This is about the transcription elongation factor GreA/GreB C-terminal domain-containing protein from Polaribacter (the sequence may be one domain of it).

Target: MKYGQLIIEEKEFLIVEKLLNLNKVVESKTVKSHIFKLQEELRNLTKVVTEKEIPKDVVRLNSSVTVRALDGLWEKTFELVVPSKGNVLENKISLLLPMGTAVFGYAKGDLILWDFPGGIKELKVLEVMQPESITK
Starting binder: SEDEEIEKEKEILIEKALSAIEKGKDKSEIIYRVYHAAFFFDKEELGLARELLAILEGLSIDKNESPWGIGDLLYKSKKKLKELIKAEQ

Every pose and verdict below is a structure prediction model's opinion of the interface, not something measured at the bench.

### Round 1: Phe39Leu

Phe39 sits on the binder's helix 2, where its ring lies against the target's Leu20, Asn23, Ile35 and Leu96. The swap keeps the position nonpolar but makes it smaller.

It is predicted to improve binding, so Leu39 joins the parent. Leu39 itself keeps only Leu96. Elsewhere, the binder's Tyr32 gains a hydrogen bond to the backbone of target Pro83, and its Trp68 gains one to target Asn91. Those gains may be what helps, since the contacts at position 39 don't explain it.

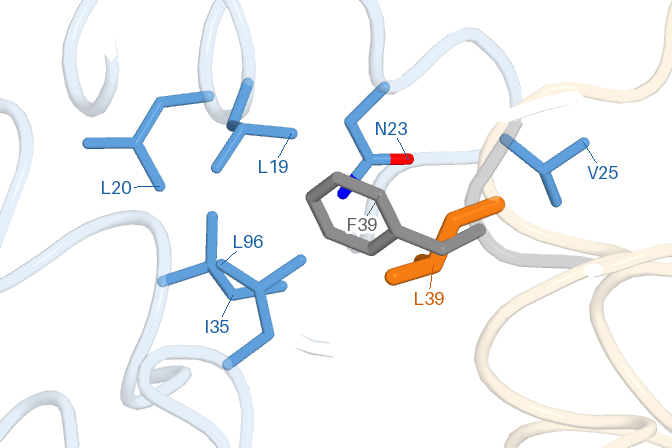
Close-up of Phe39Leu, with the old side chain in gray, the new one in orange and target residues in blue, including Leu20, Asn23, Ile35 and Leu96. Each close-up shows one of several predicted models, with close polar atoms joined by dashes; a bond that most other predictions lack is treated as absent in the text.

### Round 2: Glu9Ile and Ile70Met

Glu9, on helix 1, hydrogen-bonds to both the side chain and the backbone of the target's Ser84. Ile70, on helix 4, touches target Val88. Both change together.

The parent changes again: the pair is predicted to improve binding. Ile9 now has only a light touch on target Leu19, and Met70 stays against Val88. The binder's Asp3 also loses its salt bridge to target Lys18. On paper that is a net loss of contacts, so they don't explain the gain, and neither swap can be credited alone.

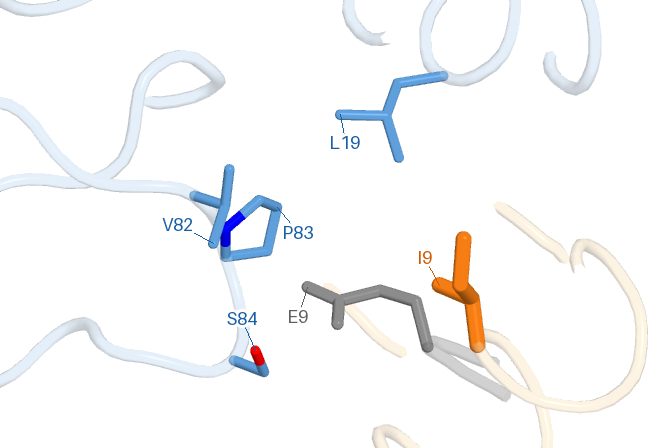
Close-up of Glu9Ile beside target residues Leu19, Val82, Pro83 and Ser84.

### Round 3: Asp42Lys and Leu84Phe

Asp42 is in the loop after helix 2, and Leu84 is near the end of helix 4. Neither has a lasting contact with the target in the parent.

Together they are predicted to improve binding, and both are kept. Lys42 and Phe84 still make no steady contact, so the interface offers no reason, and the two effects can't be separated.

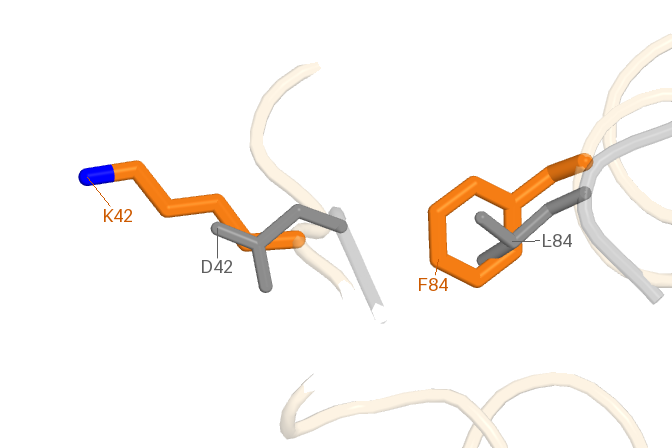
Close-up of Asp42Lys and Leu84Phe, with no target residue close enough to be drawn.

### Round 4: Leu39Arg

Back to position 39, where Leu39 now rests against the target's Asn23, Ile35 and Leu96. Arg is longer and brings a positive charge.

This swap is predicted to impair binding severely, and the parent stands. The model can't place the variant reliably, so there are no new contacts to read. The likely problem is a charged group facing the nonpolar Ile35 and Leu96.

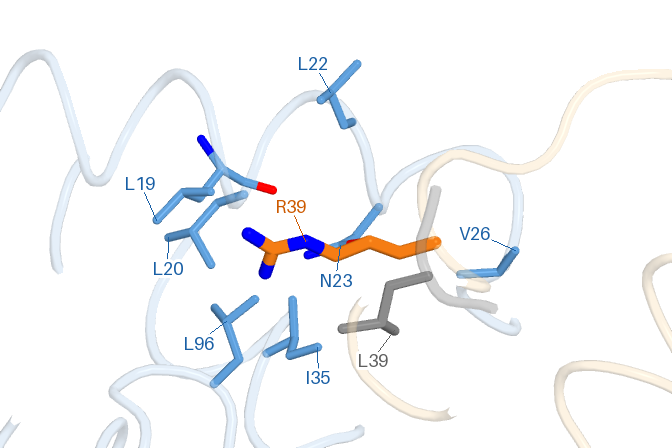
Close-up of Leu39Arg laid onto the earlier design's pose, near target residues Asn23, Ile35 and Leu96.

### Round 5: Phe40Ile

Phe40 is next door on helix 2, with its ring against the target's Leu19 and Leu22. Ile is also nonpolar, but smaller and not aromatic.

Binding is predicted to be impaired, though not drastically, and Phe40 stays. Ile40 still reaches Leu22 but loses Leu19, and the binder's His36 lets go of target Leu97. The smaller side chain probably covers too little of this patch.

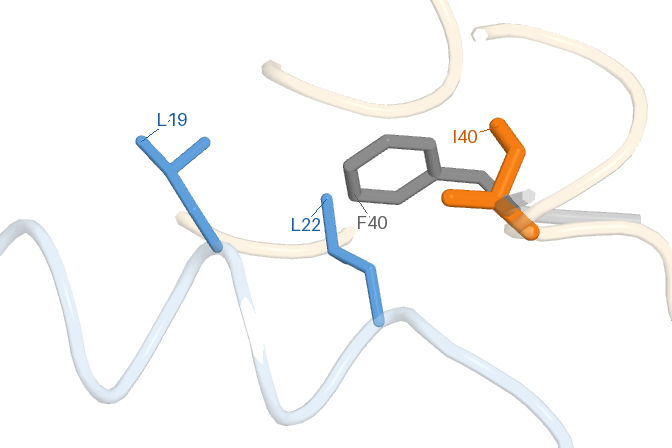
Close-up of Phe40Ile with target residues Leu19 and Leu22.

### Round 6: Lys16Ser and Phe40Leu

Lys16, on helix 1, lies along the target's Ser84. Phe40 still covers Leu19 and Leu22. Both side chains get shorter here.

The pair is predicted to impair binding badly, and the parent is unchanged. The model settles on no dependable arrangement, so the new contacts are unknown. A smaller residue at 40 also did worse in round 5, which fits, but the share owed to Lys16Ser is unclear.

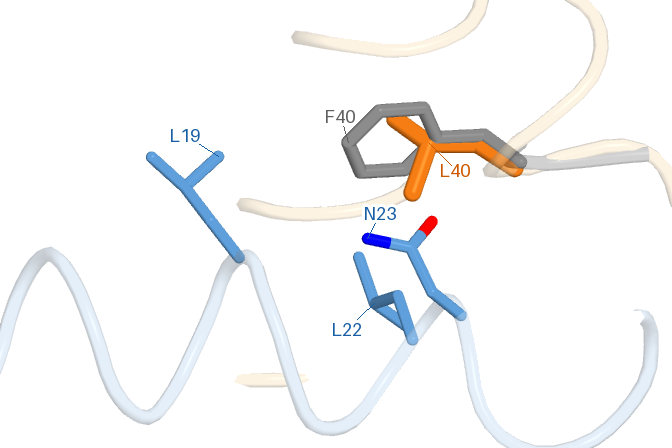
Close-up of Phe40Leu laid onto the earlier design's pose, with target residues Leu19, Leu22 and Asn23.

### Round 7: Leu39Ala and Lys76Glu

Leu39 touches target Asn23, Ile35 and Leu96. Lys76, on helix 4, forms a salt bridge with the target's Asp115. One swap trims a side chain, and the other reverses a charge.

Neither is kept, because together they are predicted to impair binding by a wide margin. Ala39 holds on to Asn23 alone, and Glu76 has no steady contact. Glu would be expected to repel Asp115 rather than pair with it, but this round can't say which swap does more harm.

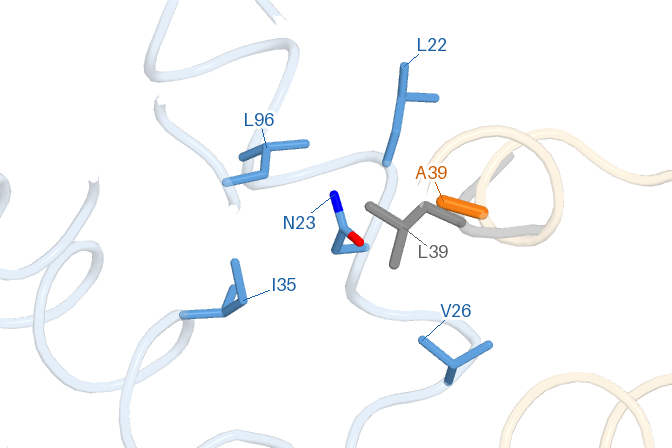
Close-up of Leu39Ala with target residues Leu22, Asn23, Val26, Ile35 and Leu96.

### Round 8: His36Thr and Phe41Met

His36, on helix 2, lies against the target's Pro83, Ser94, Leu96 and Leu97 and hydrogen-bonds to Ser94. Phe41, in the loop just after, has no steady contact.

A large predicted loss of binding follows, and the parent holds. No trustworthy pose comes out, so the new contacts can't be described. Thr is much smaller than His and may not span the same patch, though Phe41Met could also contribute.

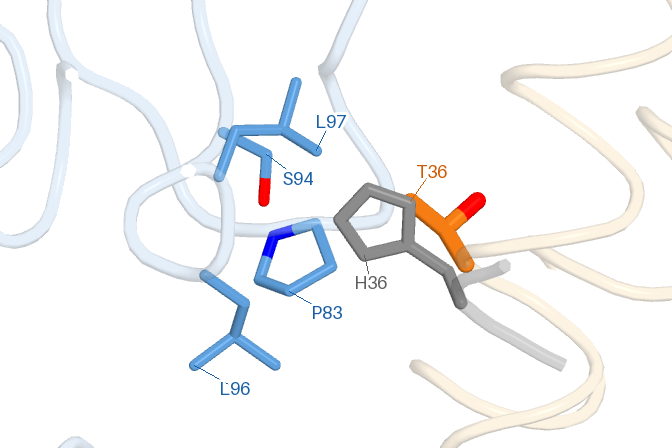
Close-up of His36Thr with target residues Pro83, Ser94, Leu96 and Leu97.

### Round 9: Lys80Tyr

Lys80, on helix 4, touches only the target's Val26. The swap trades a flexible positive chain for an aromatic ring with a hydroxyl.

This one is predicted to improve binding greatly, and Tyr80 enters the parent. It lies against target Val26, Ser28, Val31 and Lys32, and also hydrogen-bonds to Lys32. A broad ring with one polar group seems to suit this mixed surface.

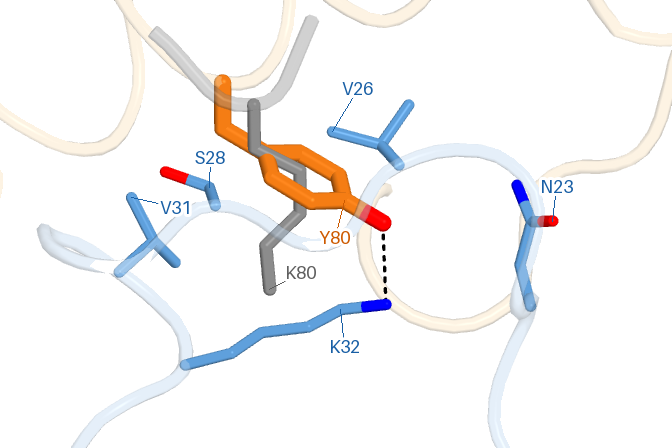
Close-up of Lys80Tyr with target residues Asn23, Val26, Ser28, Val31 and Lys32.

### Round 10: Glu2Leu

Glu2 is at the start of helix 1 and has no steady target contact. Leu makes the position nonpolar.

The swap is predicted to impair binding, so Glu2 stays. Yet Leu2 gains contact with the target's Leu14, Ile15 and Lys18. Target Lys18 also changes salt-bridge partner, from the binder's Glu5 to its Asp3. The contacts don't account for the drop.

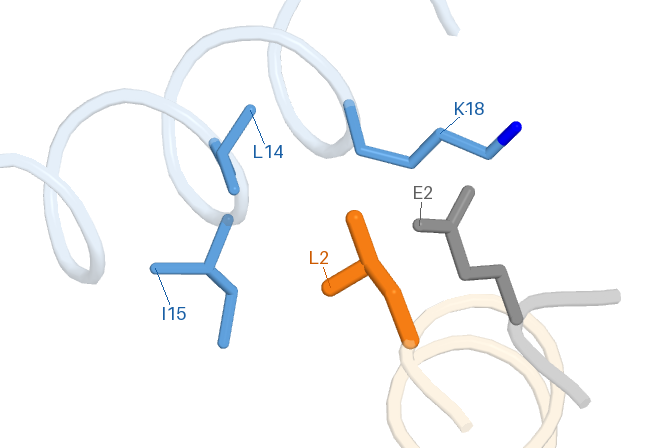
Close-up of Glu2Leu, the old binder laid onto the new pose, with target residues Leu14, Ile15 and Lys18.

### Round 11: His36Asn

His36 still covers target Pro83, Ser94, Leu96 and Leu97, with its hydrogen bond to Ser94. Asn is polar too, but smaller and without a ring.

Binding is predicted to be heavily impaired, and His36 remains. Asn36 keeps the Ser94 hydrogen bond, stays against Pro83 and adds a hydrogen bond to Pro83's backbone. What it loses is contact with Leu96 and Leu97, which suggests that the ring's coverage matters more than the polar bond alone.

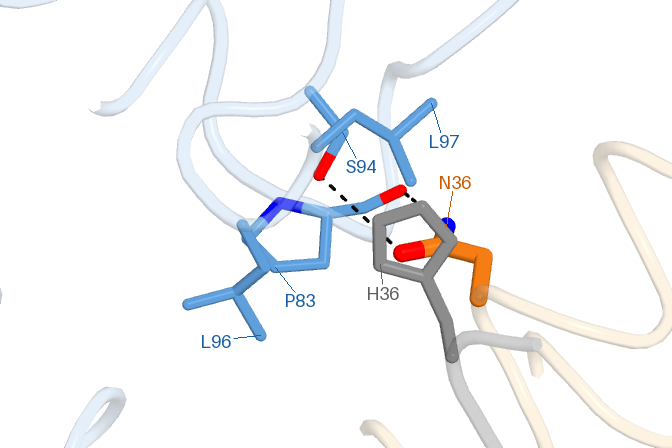
Close-up of His36Asn with target residues Pro83, Ser94, Leu96 and Leu97.

### Round 12: Ile6Tyr and Tyr80Lys

Ile6, on helix 1, touches the target's Asn21. Tyr80 has the contacts it gained in round 9: Val26, Ser28, Val31 and Lys32. The second swap restores the starting residue at 80.

The parent survives, as the pair is predicted to impair binding strongly. The variant's pose is too uncertain to read. Losing Tyr80 fits the drop, given round 9, while the effect of Tyr6 can't be isolated.

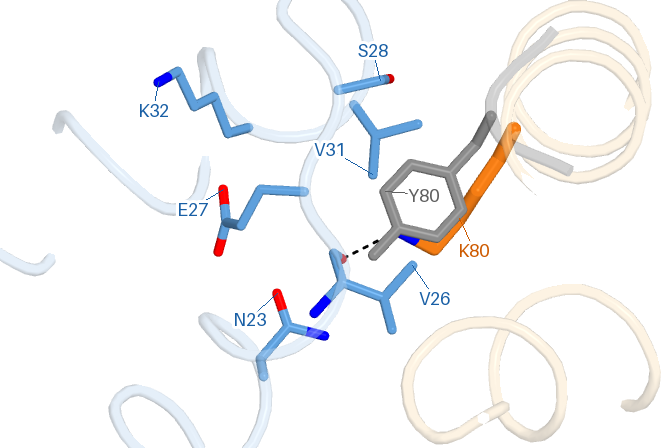
Close-up of Tyr80Lys with target residues Val26, Ser28, Val31 and Lys32.

### Round 13: Trp68Tyr

Trp68, in the loop before helix 4, touches the target's Trp74, Lys76, Phe78, Val88, Ile93 and Met99, and hydrogen-bonds to Asn91. Tyr is also aromatic, but smaller.

Even so, the swap is predicted to impair binding profoundly, and Trp68 stays. The model no longer commits to a pose. Tyr probably can't fill as much of this large, mostly nonpolar site.

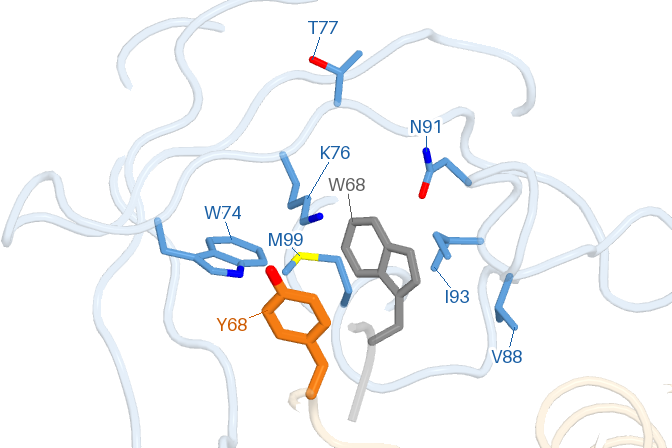
Close-up of Trp68Tyr laid onto the earlier design's pose, with target residues including Trp74, Lys76, Val88, Ile93 and Met99.

### Round 14: Asp72Lys

Asp72, on helix 4, has no steady contact in the parent. Lys reverses its charge, with the target's acidic Asp115 nearby.

The prediction is impaired binding, by a moderate step, so Asp72 is retained. Lys72 does form a salt bridge with Asp115. However, the binder's Arg33 loses its hydrogen bonds to the backbones of target Pro83 and Ser84. Lys76 already pairs with Asp115, so a second Lys may add little.

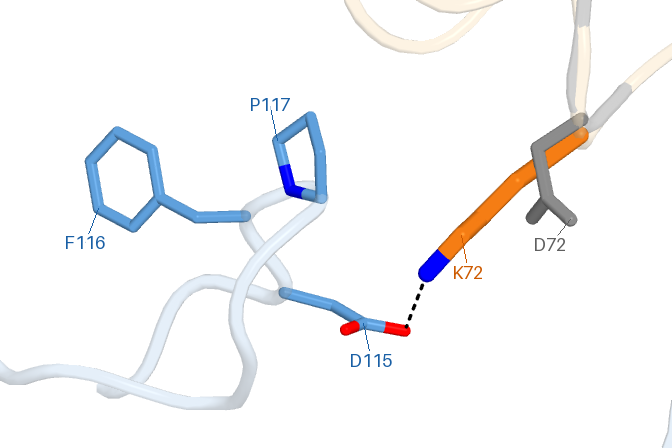
Close-up of Asp72Lys with target residues Asp115, Phe116 and Pro117.

### Round 15: Leu13Glu and Leu39Ser

Leu13, on helix 1, rests on the target's Pro83 and Ser84. Leu39 touches Leu22, Lys32, Ile35 and Leu96, and shares a backbone-to-backbone hydrogen bond with Asn23. Both swaps replace a nonpolar side chain with a polar one.

Together they are predicted to impair binding severely, and neither is adopted. No reliable pose remains to compare. Lost nonpolar contact is a reasonable guess, but the two positions can't be told apart.

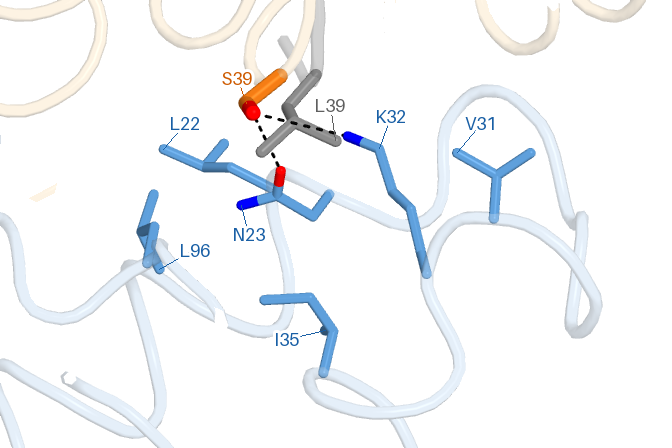
Close-up of Leu39Ser with target residues Leu22, Asn23, Val31, Lys32, Ile35 and Leu96.

### Round 16: Glu83Leu

Glu83, on helix 4, touches the target's Val26 and hydrogen-bonds to Ser28. Leu is nonpolar and can't make that bond.

The parent keeps Glu83, since the swap is predicted to impair binding by a large amount. Leu83 stays against Val26 but loses Ser28. The missing hydrogen bond is the plainest explanation, though several contacts on helix 1 shift as well.

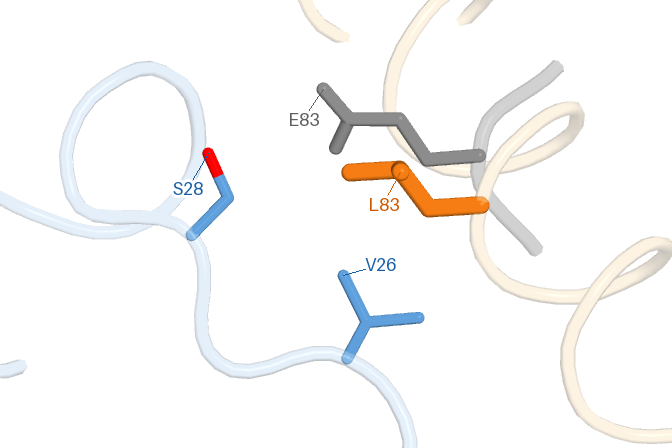
Close-up of Glu83Leu with target residues Val26 and Ser28.

### Round 17: Tyr35His and Phe41Tyr

Tyr35, on helix 2, lies against the target's Val31, Leu96 and Leu97, and hydrogen-bonds to His34 and to the backbone of Leu96. Phe41 now hydrogen-bonds to Asn23 through its own backbone.

The double swap is predicted to impair binding markedly, and the parent stays put. His35 is left with a faint contact to Val31, while Tyr41 keeps the backbone bond. That points towards the smaller side chain at 35 as the problem, without proving it.

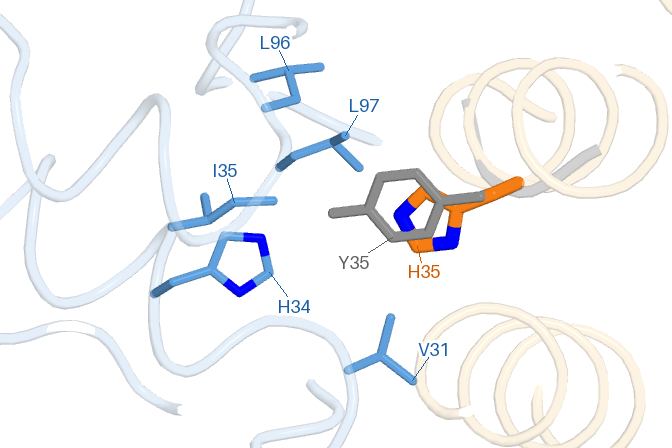
Close-up of Tyr35His with target residues Val31, His34, Ile35, Leu96 and Leu97.

### Round 18: Lys76Thr

Lys76 touches the target's Thr30 and Val31 and forms the salt bridge with Asp115. Thr is short and uncharged.

On its own, this swap is predicted to impair binding greatly, so Lys76 stays. Thr76 touches only Thr30. Losing the positive charge that pairs with Asp115 is the likely cost.

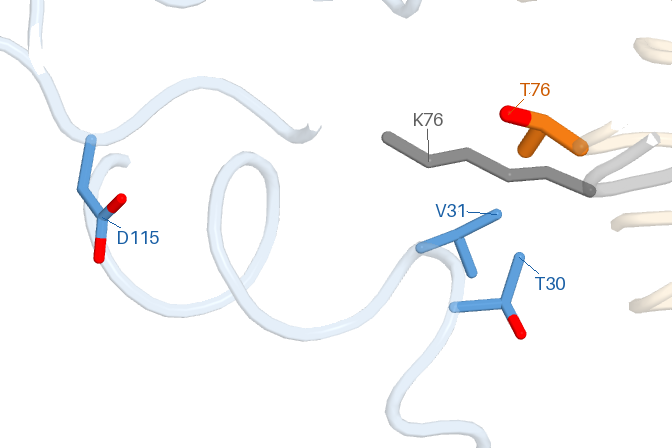
Close-up of Lys76Thr with target residues Thr30, Val31 and Asp115.

### Round 19: Leu39Phe and Tyr80Glu

The first swap restores the starting ring at 39, where Leu39 touches Leu22, Lys32, Ile35 and Leu96. The second replaces Tyr80, which covers Val26, Ser28, Val31 and Lys32, with an acid.

The pair is predicted to impair binding, though less than many earlier changes, and the parent stays. Phe39 loses Leu22 and the backbone bond to Asn23. Glu80 gains a salt bridge to Lys32 but gives up Val26 and Ser28. The charge pairing may not make up for the ring's wider coverage, but the effects are mixed.

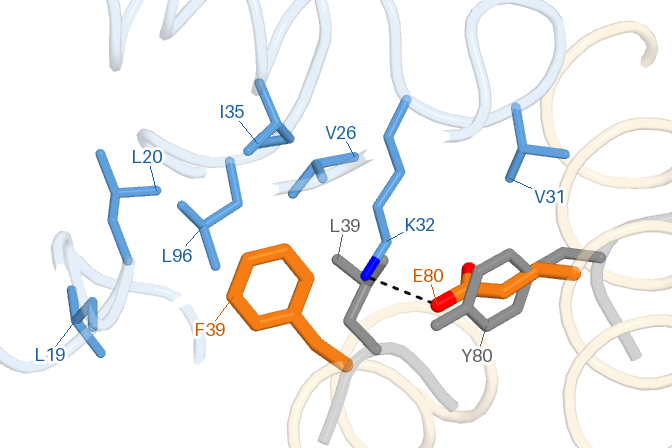
Close-up of Leu39Phe and Tyr80Glu with target residues including Val26, Val31, Lys32, Ile35 and Leu96.

### Where it ends up

The best design is the parent set in round 9. It carries Phe39Leu, Glu9Ile, Ile70Met, Asp42Lys, Leu84Phe and Lys80Tyr, and is predicted to bind far better than the start.

Final binder: SEDEEIEKIKEILIEKALSAIEKGKDKSEIIYRVYHAALFFKKEELGLARELLAILEGLSIDKNESPWGMGDLLYKSKKYLKEFIKAEQ

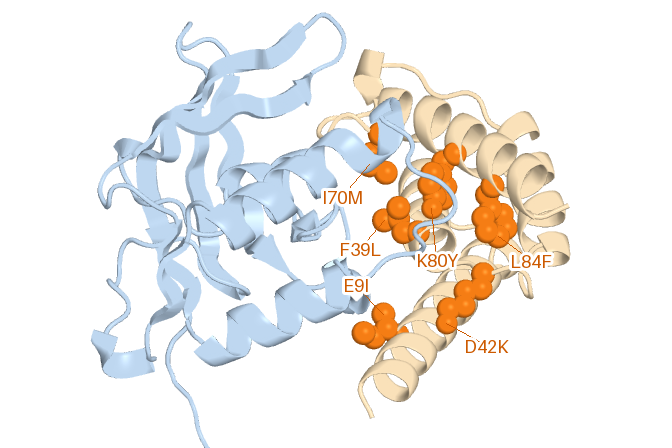
The whole final complex, with the target in pale blue, the binder in pale orange and the side chains that differ from the start as orange spheres.

### What this target wants from a binder

The predictions favor large, well-placed side chains over the target's nonpolar patches. Trp68 is the clearest case: even Tyr falls far short against Trp74, Phe78, Val88, Ile93 and Met99. Phe40 should stay aromatic over Leu19 and Leu22. His36 needs both its ring and its polarity, facing Pro83, Ser94, Leu96 and Leu97. Tyr35 looks similar, though it was only tested alongside another swap.

Position 39 favors a mid-sized nonpolar residue, Leu. Arg is clearly disfavored there, while the evidence against Ala, Ser and a return to Phe comes from paired swaps.

On helix 4, the predictions favor Tyr80 across Val26, Ser28, Val31 and Lys32, a positive Lys76 facing Asp115, and a Glu83 that can hydrogen-bond to Ser28.

Avoid putting charge against Ile35 and Leu96, shrinking the large side chains, or assuming that an extra contact must help: Glu2Leu and Asp72Lys both gained contacts and still lost ground. The benefits at positions 9, 70, 42 and 84 came in pairs and remain unexplained, so treat them as observations rather than rules.